# Nanobody changes against a GYD domain-containing protein

The target is a GYD domain-containing protein from Nitrobacteraceae.

Target sequence: MHFCLTGQYTPRALNAILENPKTDRQEAARKLIEAAGGKLISMFSVAADGPGVLVIFDVPDPGAAPAISGLTVTAGTLQNVKLTRLFTQDEIKQVRQNAAKLRSSYTPPGS

Starting nanobody, numbered sequentially along the chain: QVQLQESGGGLVQAGGSLRLSCAASGRTDSLYIMGWFRQAPGTEREFVAAIELAYGLSYYADSVKGRFTISIDKAKNTVYLQMNSLKPEDTAVYYCAAMRDGDYSYGYDYWGQGTQVTVSS

Computed backbone of the complex, before any changes:
């Protein structure tokens, strides 16, 4: 199951990064995601509403995704965290096929 | 709020099949994901399979792909785990679990009491 996690570093986390600016935040994210049985797909730093991250990952257990995002908040690493469910192209095809099976049971506006 | 009741466990020979059921009762309209976990003695609980209720998408641990199938009967609020080609290493207590929809969920909120599956060689 694929997810995108976005968040902003807290002031505490930014101060810690400035004390050790060579810290490998991608390796830290990979270790956490792998401990949950998942795989890190991509990680980017973002400069939107302050320094933050965008992390794309997959997990076999969908319950691991909110645990990962929640841990980043309770550990004081990220704030304003958003967890977005991503569909692969194979998954979205299956969703479309399921929706197509429901068409006869749906009356759209203007029919 | 939500109660989960597993059934269908038992003893089976290697290569055999079992079908587990998990009936959900109470306030089931907020459930987003239902799934199965298992725990063998002396091990940590491990993920087996899950189904995303809104989209009907299913997910499997690598160790069970191609052998196990998760499904739902929404009319009965019941999730099934069809377990085929069973191996002795599938021996465990199987737990049903459910997760609510919400941005602040930290994982599975509801758990069943478990059903024993024993696969003899």
């Amino acid at each position: 199951m694929h997810f995108c996690l976005t968040g902003q570093y807290t002031p505490r986390a930014l101060n810690a990064i400035l004390e050790n600016p060579k810290t490998d935040r991608q390796e830290a994210a990979r270790k956490l995601i792998e401990a949950a049985g998942g795989k890190l797909i991509s990680m980017f730093s973002v400069a939107a509403d302050g320094p933050g991250v965008l992390v794309i990952f997959d997990v076999p257990d969908p319950g691991a995704a909110p645990a990962i995002s929640g841990l980043t908040v309770t550990a004081g690493t990220l704030q304003n965290v958003k967890l977005t469910r991503l569909f692969t192209q194979d998954e979205i095809k299956q969703v479309r096929q399921n929706a197509a099976k429901l068409r006869s049971s749906y009356t759209p506006p203007g029919s | 709020q939500v109660q989960l009741q597993e059934s269908g466990g038992g003893l089976v020979q290697a290569g055999g099949s079992l079908r587990l059921s998990c009936a959900a009762s109470g306030r089931t309209d907020s459930l987003y994901i239902m799934g199965w976990f298992r725990q063998a003695p002396g091990t940590e609980r491990e993920f087996v399979a899950a189904i995303e209720l809104a989209y009907g998408l299913s997910y499997y641990a690598d160790s069970v792909k191609g052998r196990f199938t998760i499904s739902i009967d929404k009319a009965k609020n019941t999730v099934y785990l069809q377990m085929n080609s069973l191996k002795p290493e599938d021996t465990a207590v199987y737990y049903c679990a459910a997760m609510r929809d919400g941005d602040y969920s930290y994982g599975y909120d509801y758990w069943g009491q478990g059903t024993q599956v024993t696969v003899s060689s």

All structures and outcomes here come from computational predictions scored at the binding interface, not from measurements.

## CDR2 and the neighbouring loops

The first mutant combines L57Y, Y59G and Y106F. In the binder's CDR2, L57 packs against the target's F87, E91, Q94 and V95, while Y59 touches its M1 and hydrogen-bonds to its R85 and E91. In CDR3, Y106 rests on the target's G70. The mutant ranks worse than the start and has no reliable pose. Glycine cannot make Y59's side-chain bonds, which may contribute.

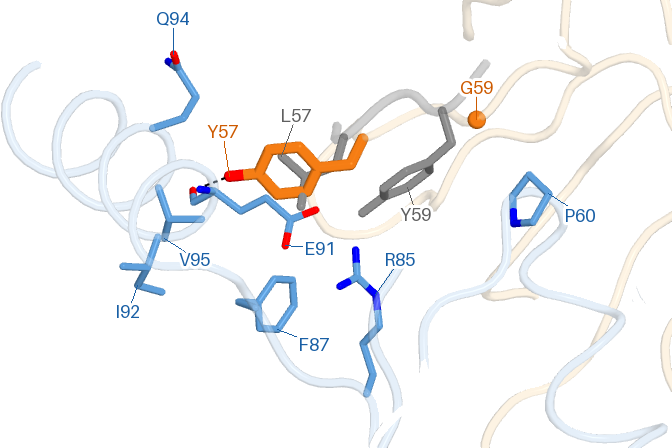
L57Y and Y59G near the target's R85, F87 and E91, with old side chains gray, new ones orange and target residues blue. Each close-up shows one of several predicted models, with close polar atoms joined by dashes; the description keeps to bonds found in a majority of the models.

Next come I33A, Y55F and L57I. I33, in CDR1, contacts the target's M1 and P62. Y55, in CDR2 near L57, packs on the target's F87 and V95 and hydrogen-bonds to its N98 through the backbone. This combination is inferior by the score. Its placement is uncertain, so none of the three changes can be singled out.

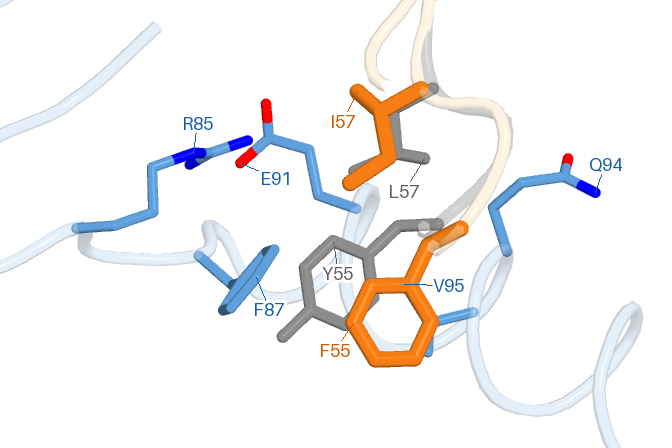
L57I and Y55F overlaid on the starting pose, by the target's F87, E91 and V95.

G56L, M99S and Y106D alter a glycine that grazes the target's N98, a CDR3 methionine lying on its G63 and P66, and the tyrosine over its G70. The result ranks worse, with no dependable model of the complex. Small polar side chains may cover this glycine- and proline-rich helix poorly.

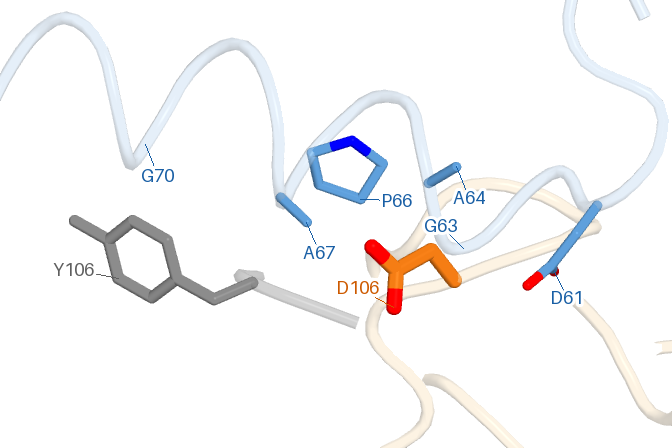
Y106D overlaid on the starting pose, near the target's P66, A67 and G70.

L57A alone shortens the leucine that lies between the target's F87 and the helix carrying E91, Q94 and V95. It ranks below the start, and the pose becomes unreliable. Alanine probably reaches too little of the surface that leucine covers.

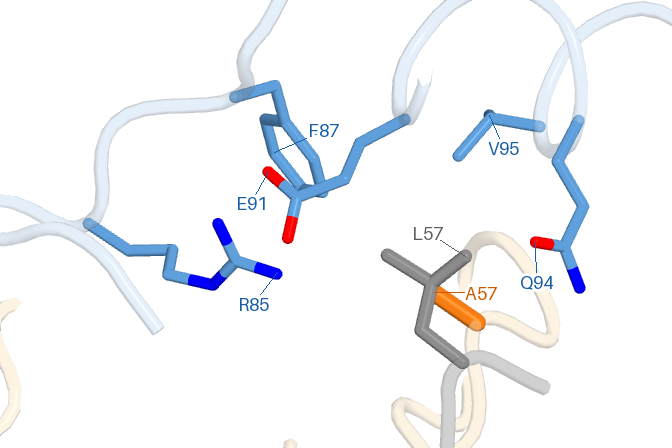
L57A beside the target's F87, E91, Q94 and V95.

## The target's D61 loop and the CDR2 contacts

Y108K replaces a CDR3 tyrosine that hydrogen-bonds to the target's D61 and packs against both D61 and G63. By the score, lysine is inferior. No trustworthy pose emerges, which suggests that a charge complementary to the aspartate cannot substitute for the ring.

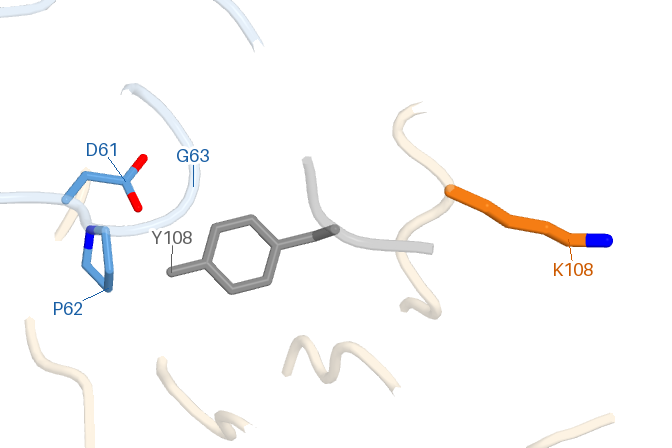
Y108K overlaid on the starting pose, by the target's D61, P62 and G63.

Y108E puts an acid in place of the same tyrosine. This mutant also ranks worse, and its position on the target is unresolved. Glutamate lacks the ring, normally cannot donate a hydrogen bond, and may be repelled by the target's D61.

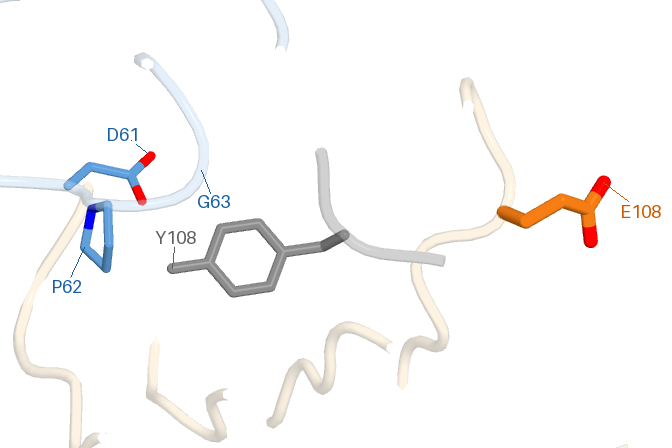
Y108E overlaid on the starting pose, by the target's D61, P62 and G63.

Another mutant joins Y32H, I33E, L57K and Y108F. Y32, in CDR1, only brushes the target's M1 and R85, while the other three pack around its P62, F87 and D61, respectively. The set is inferior to the start and cannot be placed with confidence. Plausible costs include two charges at hydrophobic positions and the loss of the hydroxyl at 108.

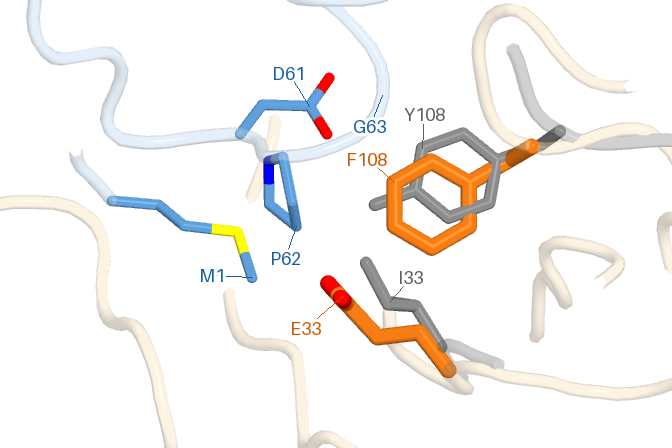
Y108F and I33E overlaid on the starting pose, near the target's M1, D61 and P62.

Y32T, Y55F, L57M and Y59L change that peripheral CDR1 tyrosine and the three CDR2 residues spanning the target's R85 to N98. Together they rank worse, leaving the pose in doubt. Leucine at 59 cannot keep the polar links to the target's R85 and E91, though its share of the loss is unknown.

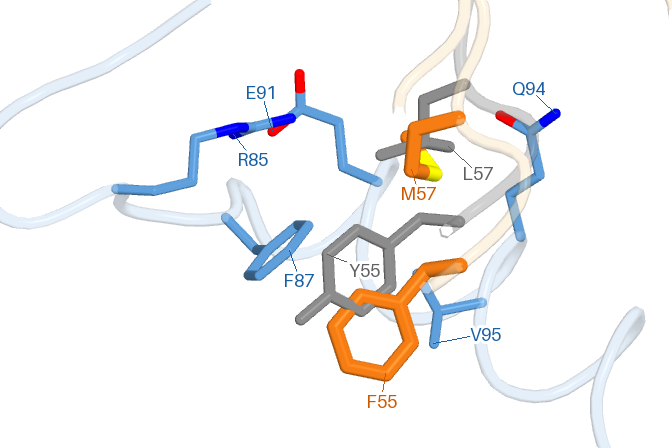
L57M and Y55F beside the target's F87, E91 and V95.

Y108H swaps the tyrosine on the target's D61 and G63 for a smaller ring. Histidine proves inferior by the score, and the prediction settles on no clear pose. It can donate a hydrogen bond, but may be too short to do so while packing as tyrosine does.

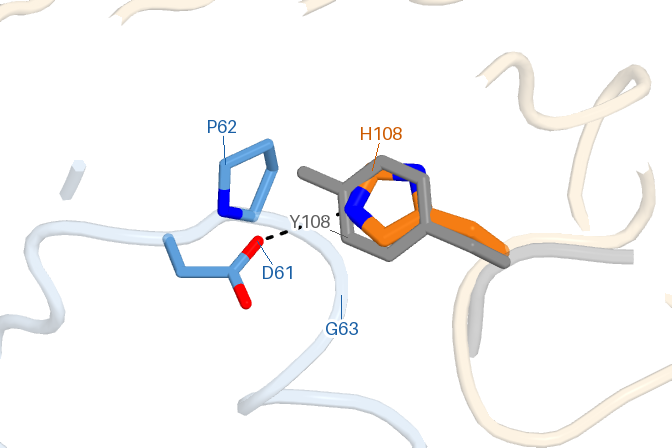
Y108H beside the target's D61, P62 and G63.

With Y108R, the tyrosine bonded to the target's D61 gives way to a long, positive side chain. The mutant ranks worse. Without a reliable pose there is no evidence of a salt bridge, and the single changes here suggest that a large aromatic shape matters more than charge.

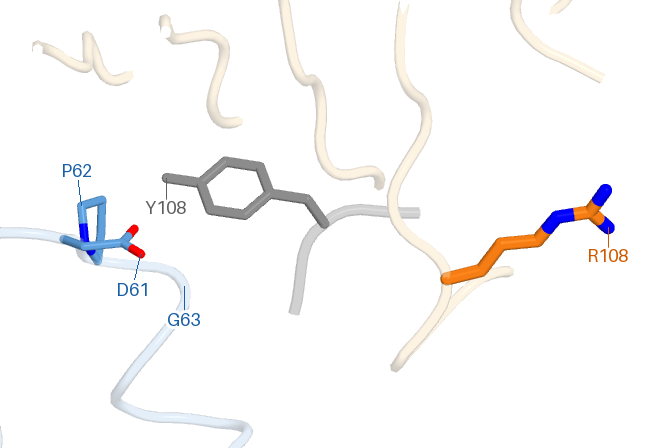
Y108R overlaid on the starting pose, by the target's D61, P62 and G63.

Y55D exchanges the ring lying on the target's F87 and V95 for a short acid. The starting design remains superior by the score. The mutant's pose is uncertain, but a carboxylate is probably a poor partner for those two nonpolar side chains.

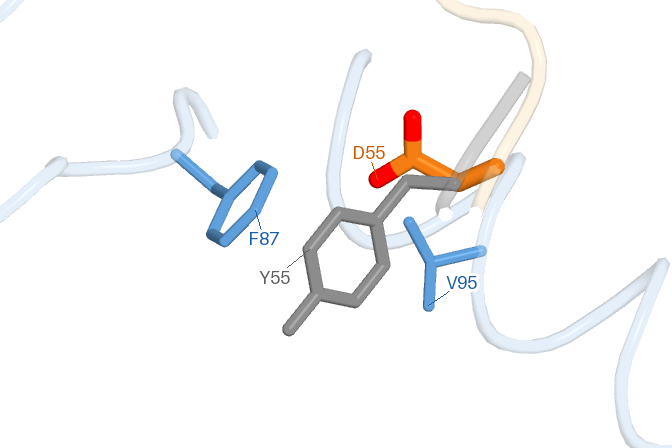
Y55D beside the target's F87 and V95.

E52L, L57K and Y108N come together. E52, in CDR2, packs on the target's M1 and forms a salt bridge with its R85, while L57 and Y108 sit at its F87 and D61. The mutant ranks worse, with no dependable placement. Losing the charge pair, the leucine or the ring could each contribute.

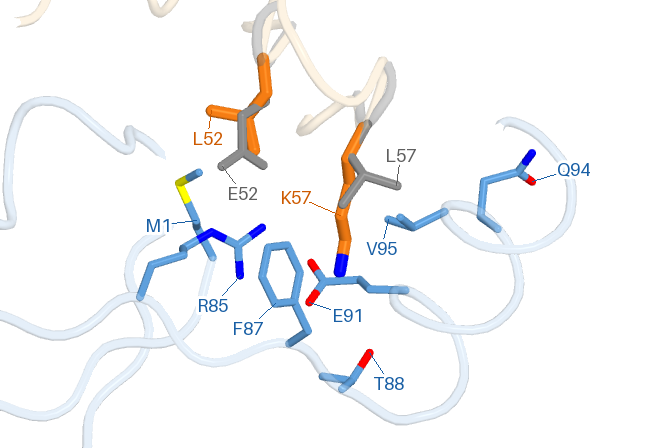
L57K and E52L overlaid on the starting pose, near the target's M1, R85 and F87.

## CDR3 and the target's P62 helix

G102L adds a side chain at a CDR3 position that has no consistent contact with the target. It ranks far better and replaces the start as the best design so far. The leucine packs on the target's F3, in a strand, and P66, in the helix. It likely covers a hydrophobic patch that glycine leaves open, and as the only change it accounts for the gain.

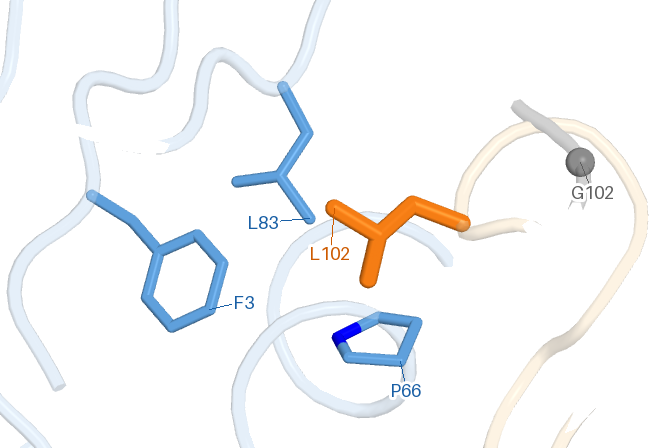
G102L by the target's F3, P66 and L83, with the earlier binder overlaid on the mutant's pose.

G56D, Y59R, Y106F and Y108W are added to that design. Beforehand, G56 skims the target's N98, Y59 contacts its M1, R85 and E91, Y106 lies on its G70, and Y108 sits at its D61 and G63. The mutant is superior by the score, so all four carry forward.

The binder's D56 makes a backbone hydrogen bond to the target's N98. R59 keeps the contact with the target's M1 and forms a salt bridge with its E91. W108 retains the hydrogen bond to the target's D61 and packs on its P62 and G63, whereas F106 only grazes its P66 and A67. The binder's M99 also gains contact with the target's P62 as A50 loses it. The charge pair and the broader ring are both plausible benefits, but neither is tested alone.

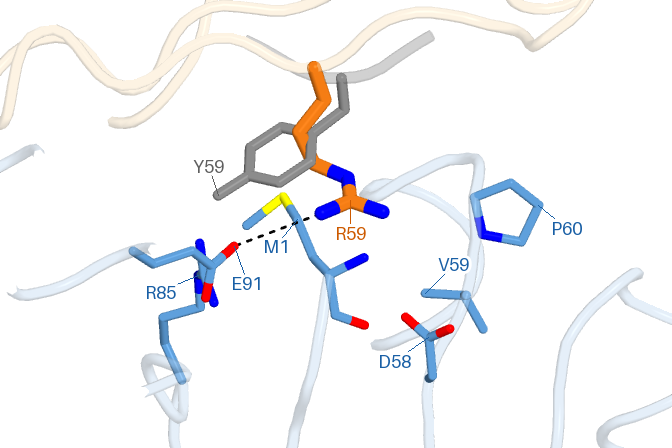
Y59R among the target's M1, P60, R85 and E91.

The next mutant adds I33A, M99L and D101S. I33 packs on the target's M1 and P62, M99 lies on its P62 and G63, and D101, in CDR3, has no lasting contact. This set ranks better and becomes the best design so far.

A33 keeps only the contact with the target's P62, L99 extends to its P66, and S101 lightly touches that same proline. The binder's A50 regains P62 and its D56 packs on N98, while framework residues F37 and F47 lose the target's D61 and P62, respectively. The helix may settle more snugly against the loops, although credit cannot be divided. I33A also appears in an earlier mutant that ranks worse, so a group's result is no verdict on each member.

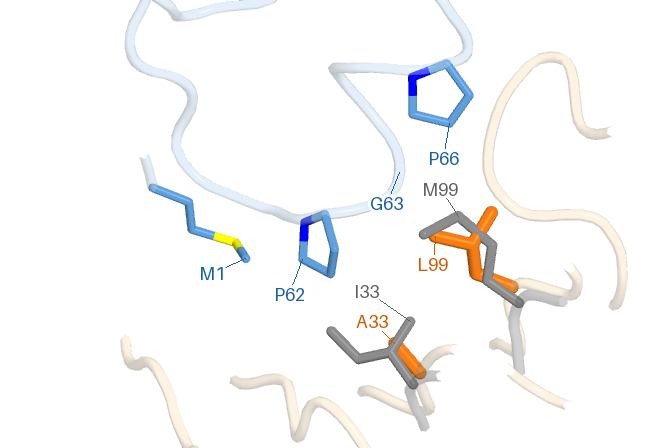
M99L and I33A around the target's M1, P62, G63 and P66.

## The target's strands and the surrounding helices

E52Q, L57V, L102Y and G107S are made together. E52 pairs with the target's R85, L57 packs on its F87, E91 and Q94, and L102 now lies on its F3 and L83. G107, in CDR3, skims the target's G63, P66 and A67. The mutant ranks far worse than the best design so far and has no credible pose. Neutralizing the salt bridge while reshaping two hydrophobic contacts may disturb too much at once.

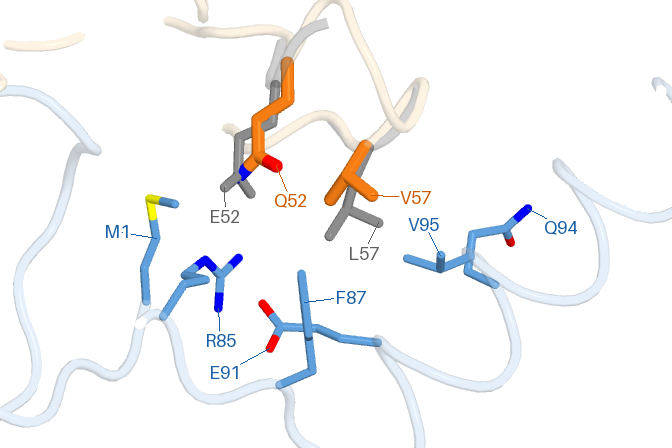
L57V and E52Q overlaid on the earlier pose, near the target's M1, R85 and F87.

D56L, S101R, F106E and W108Y alter D56 at the target's N98, S101 near its P66, F106, which now covers its G70 and T74, and W108 at its D61 to G63. The combination is inferior by the score. L56 preserves the contacts with the target's N98, and Y108 still bonds to its D61, adding a bond to the G63 backbone but losing P62. R101 makes no stable contact, and E106 only brushes the target's P66. Reduced nonpolar cover of the helix is a likely cost.

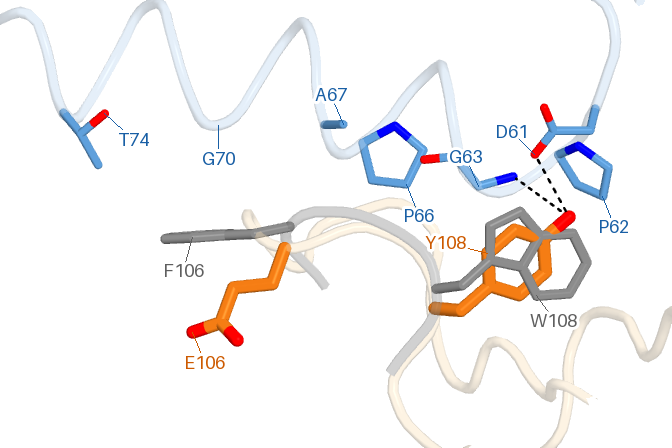
W108Y and F106E along the target's D61, P62, P66, G70 and T74.

A50I enlarges a CDR2 residue that packs on the target's P62. It ranks worse. The isoleucine touches the target's M1 as well as P62, and the binder's F37 regains the target's D61, but A33 loses its contact with the proline. The extra bulk probably shifts a close fit, so added contacts need not help.

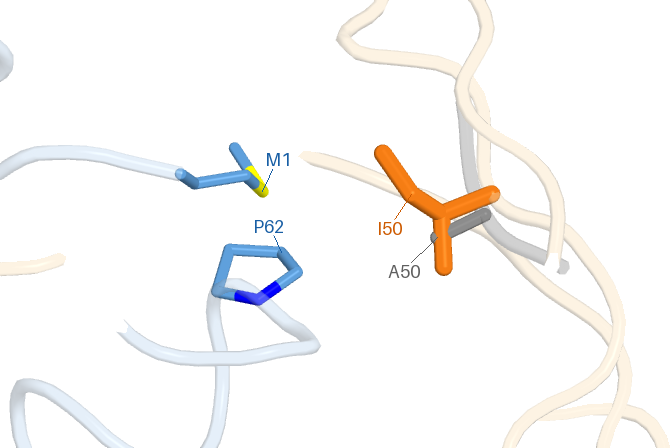
A50I beside the target's M1 and P62.

Y55F, S105M, F106K and W108S change the tyrosine on the target's F87 and V95, a CDR3 serine grazing its P66, and the rings covering its G70 and T74 and its D61 to G63. This mutant is inferior to the best design so far. F55 keeps the tyrosine's contacts, but M105, K106 and S108 make no persistent ones. The binder's Y104 picks up the target's G70 and V73, and its F37 touches the target's D61, apparently too little to offset the two missing rings.

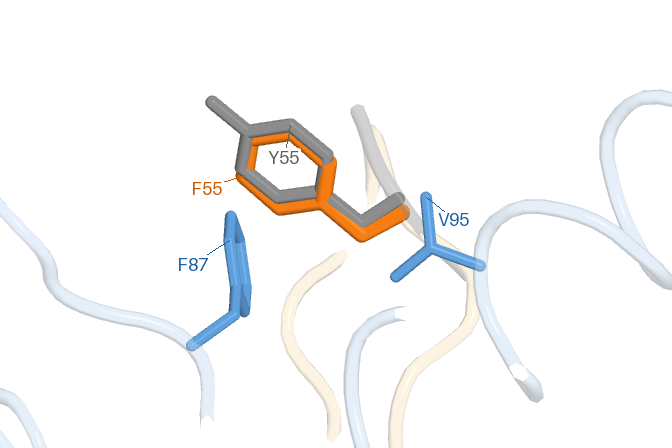
Y55F beside the target's F87 and V95.

## The interface as a whole

The best design overall carries I33A, G56D, Y59R, M99L, D101S, G102L, Y106F and Y108W. It ranks far better than the start, and its interface is predicted with confidence.

Final sequence: QVQLQESGGGLVQAGGSLRLSCAASGRTDSLYAMGWFRQAPGTEREFVAAIELAYDLSRYADSVKGRFTISIDKAKNTVYLQMNSLKPEDTAVYYCAALRSLDYSFGWDYWGQGTQVTVSS

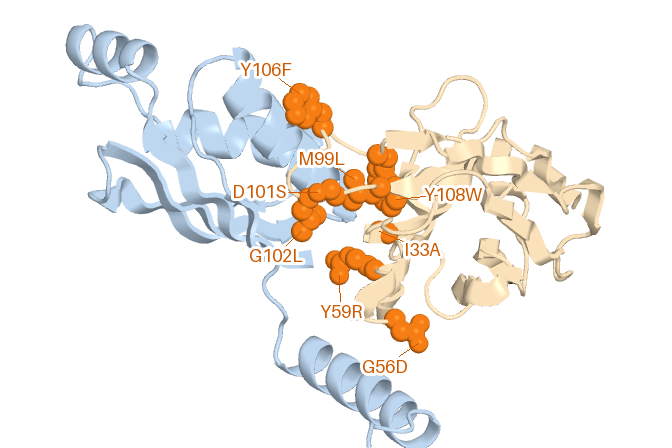
The final complex, with the target pale blue, the binder pale orange and the side chains that differ from the start as orange spheres.

The predictions favor nonpolar cover of the target's P62 to T74 helix and the adjacent strands. The clearest gain is leucine at binder position 102, which ends up on the target's F3 and L83. L99 and F106 cover the helix, though they arrive only alongside other changes. Position 108 appears to need a large aromatic that can donate a hydrogen bond to the target's D61, either tryptophan or tyrosine. Alanine suits binder positions 33 and 50 beside the target's P62, with direct evidence for staying small only at 50.

In CDR2, the predictions favor an aromatic at 55 and leucine at 57 against the target's F87 and the nearby helix. E52 retains its salt bridge with the target's R85, although it is never changed alone. Position 56 bonds to the target's N98 through the backbone with either aspartate or leucine. R59 packs on the target's M1, but in the final model it bonds to the backbone of the target's P60, so its earlier salt bridge should not be treated as essential.

The changes to avoid, by these predictions, are charged or smaller side chains at 108, an acid at 55, trimming L57 and adding bulk at 50. Every mutant with a charge at 106 also ranks worse, though always with other changes present.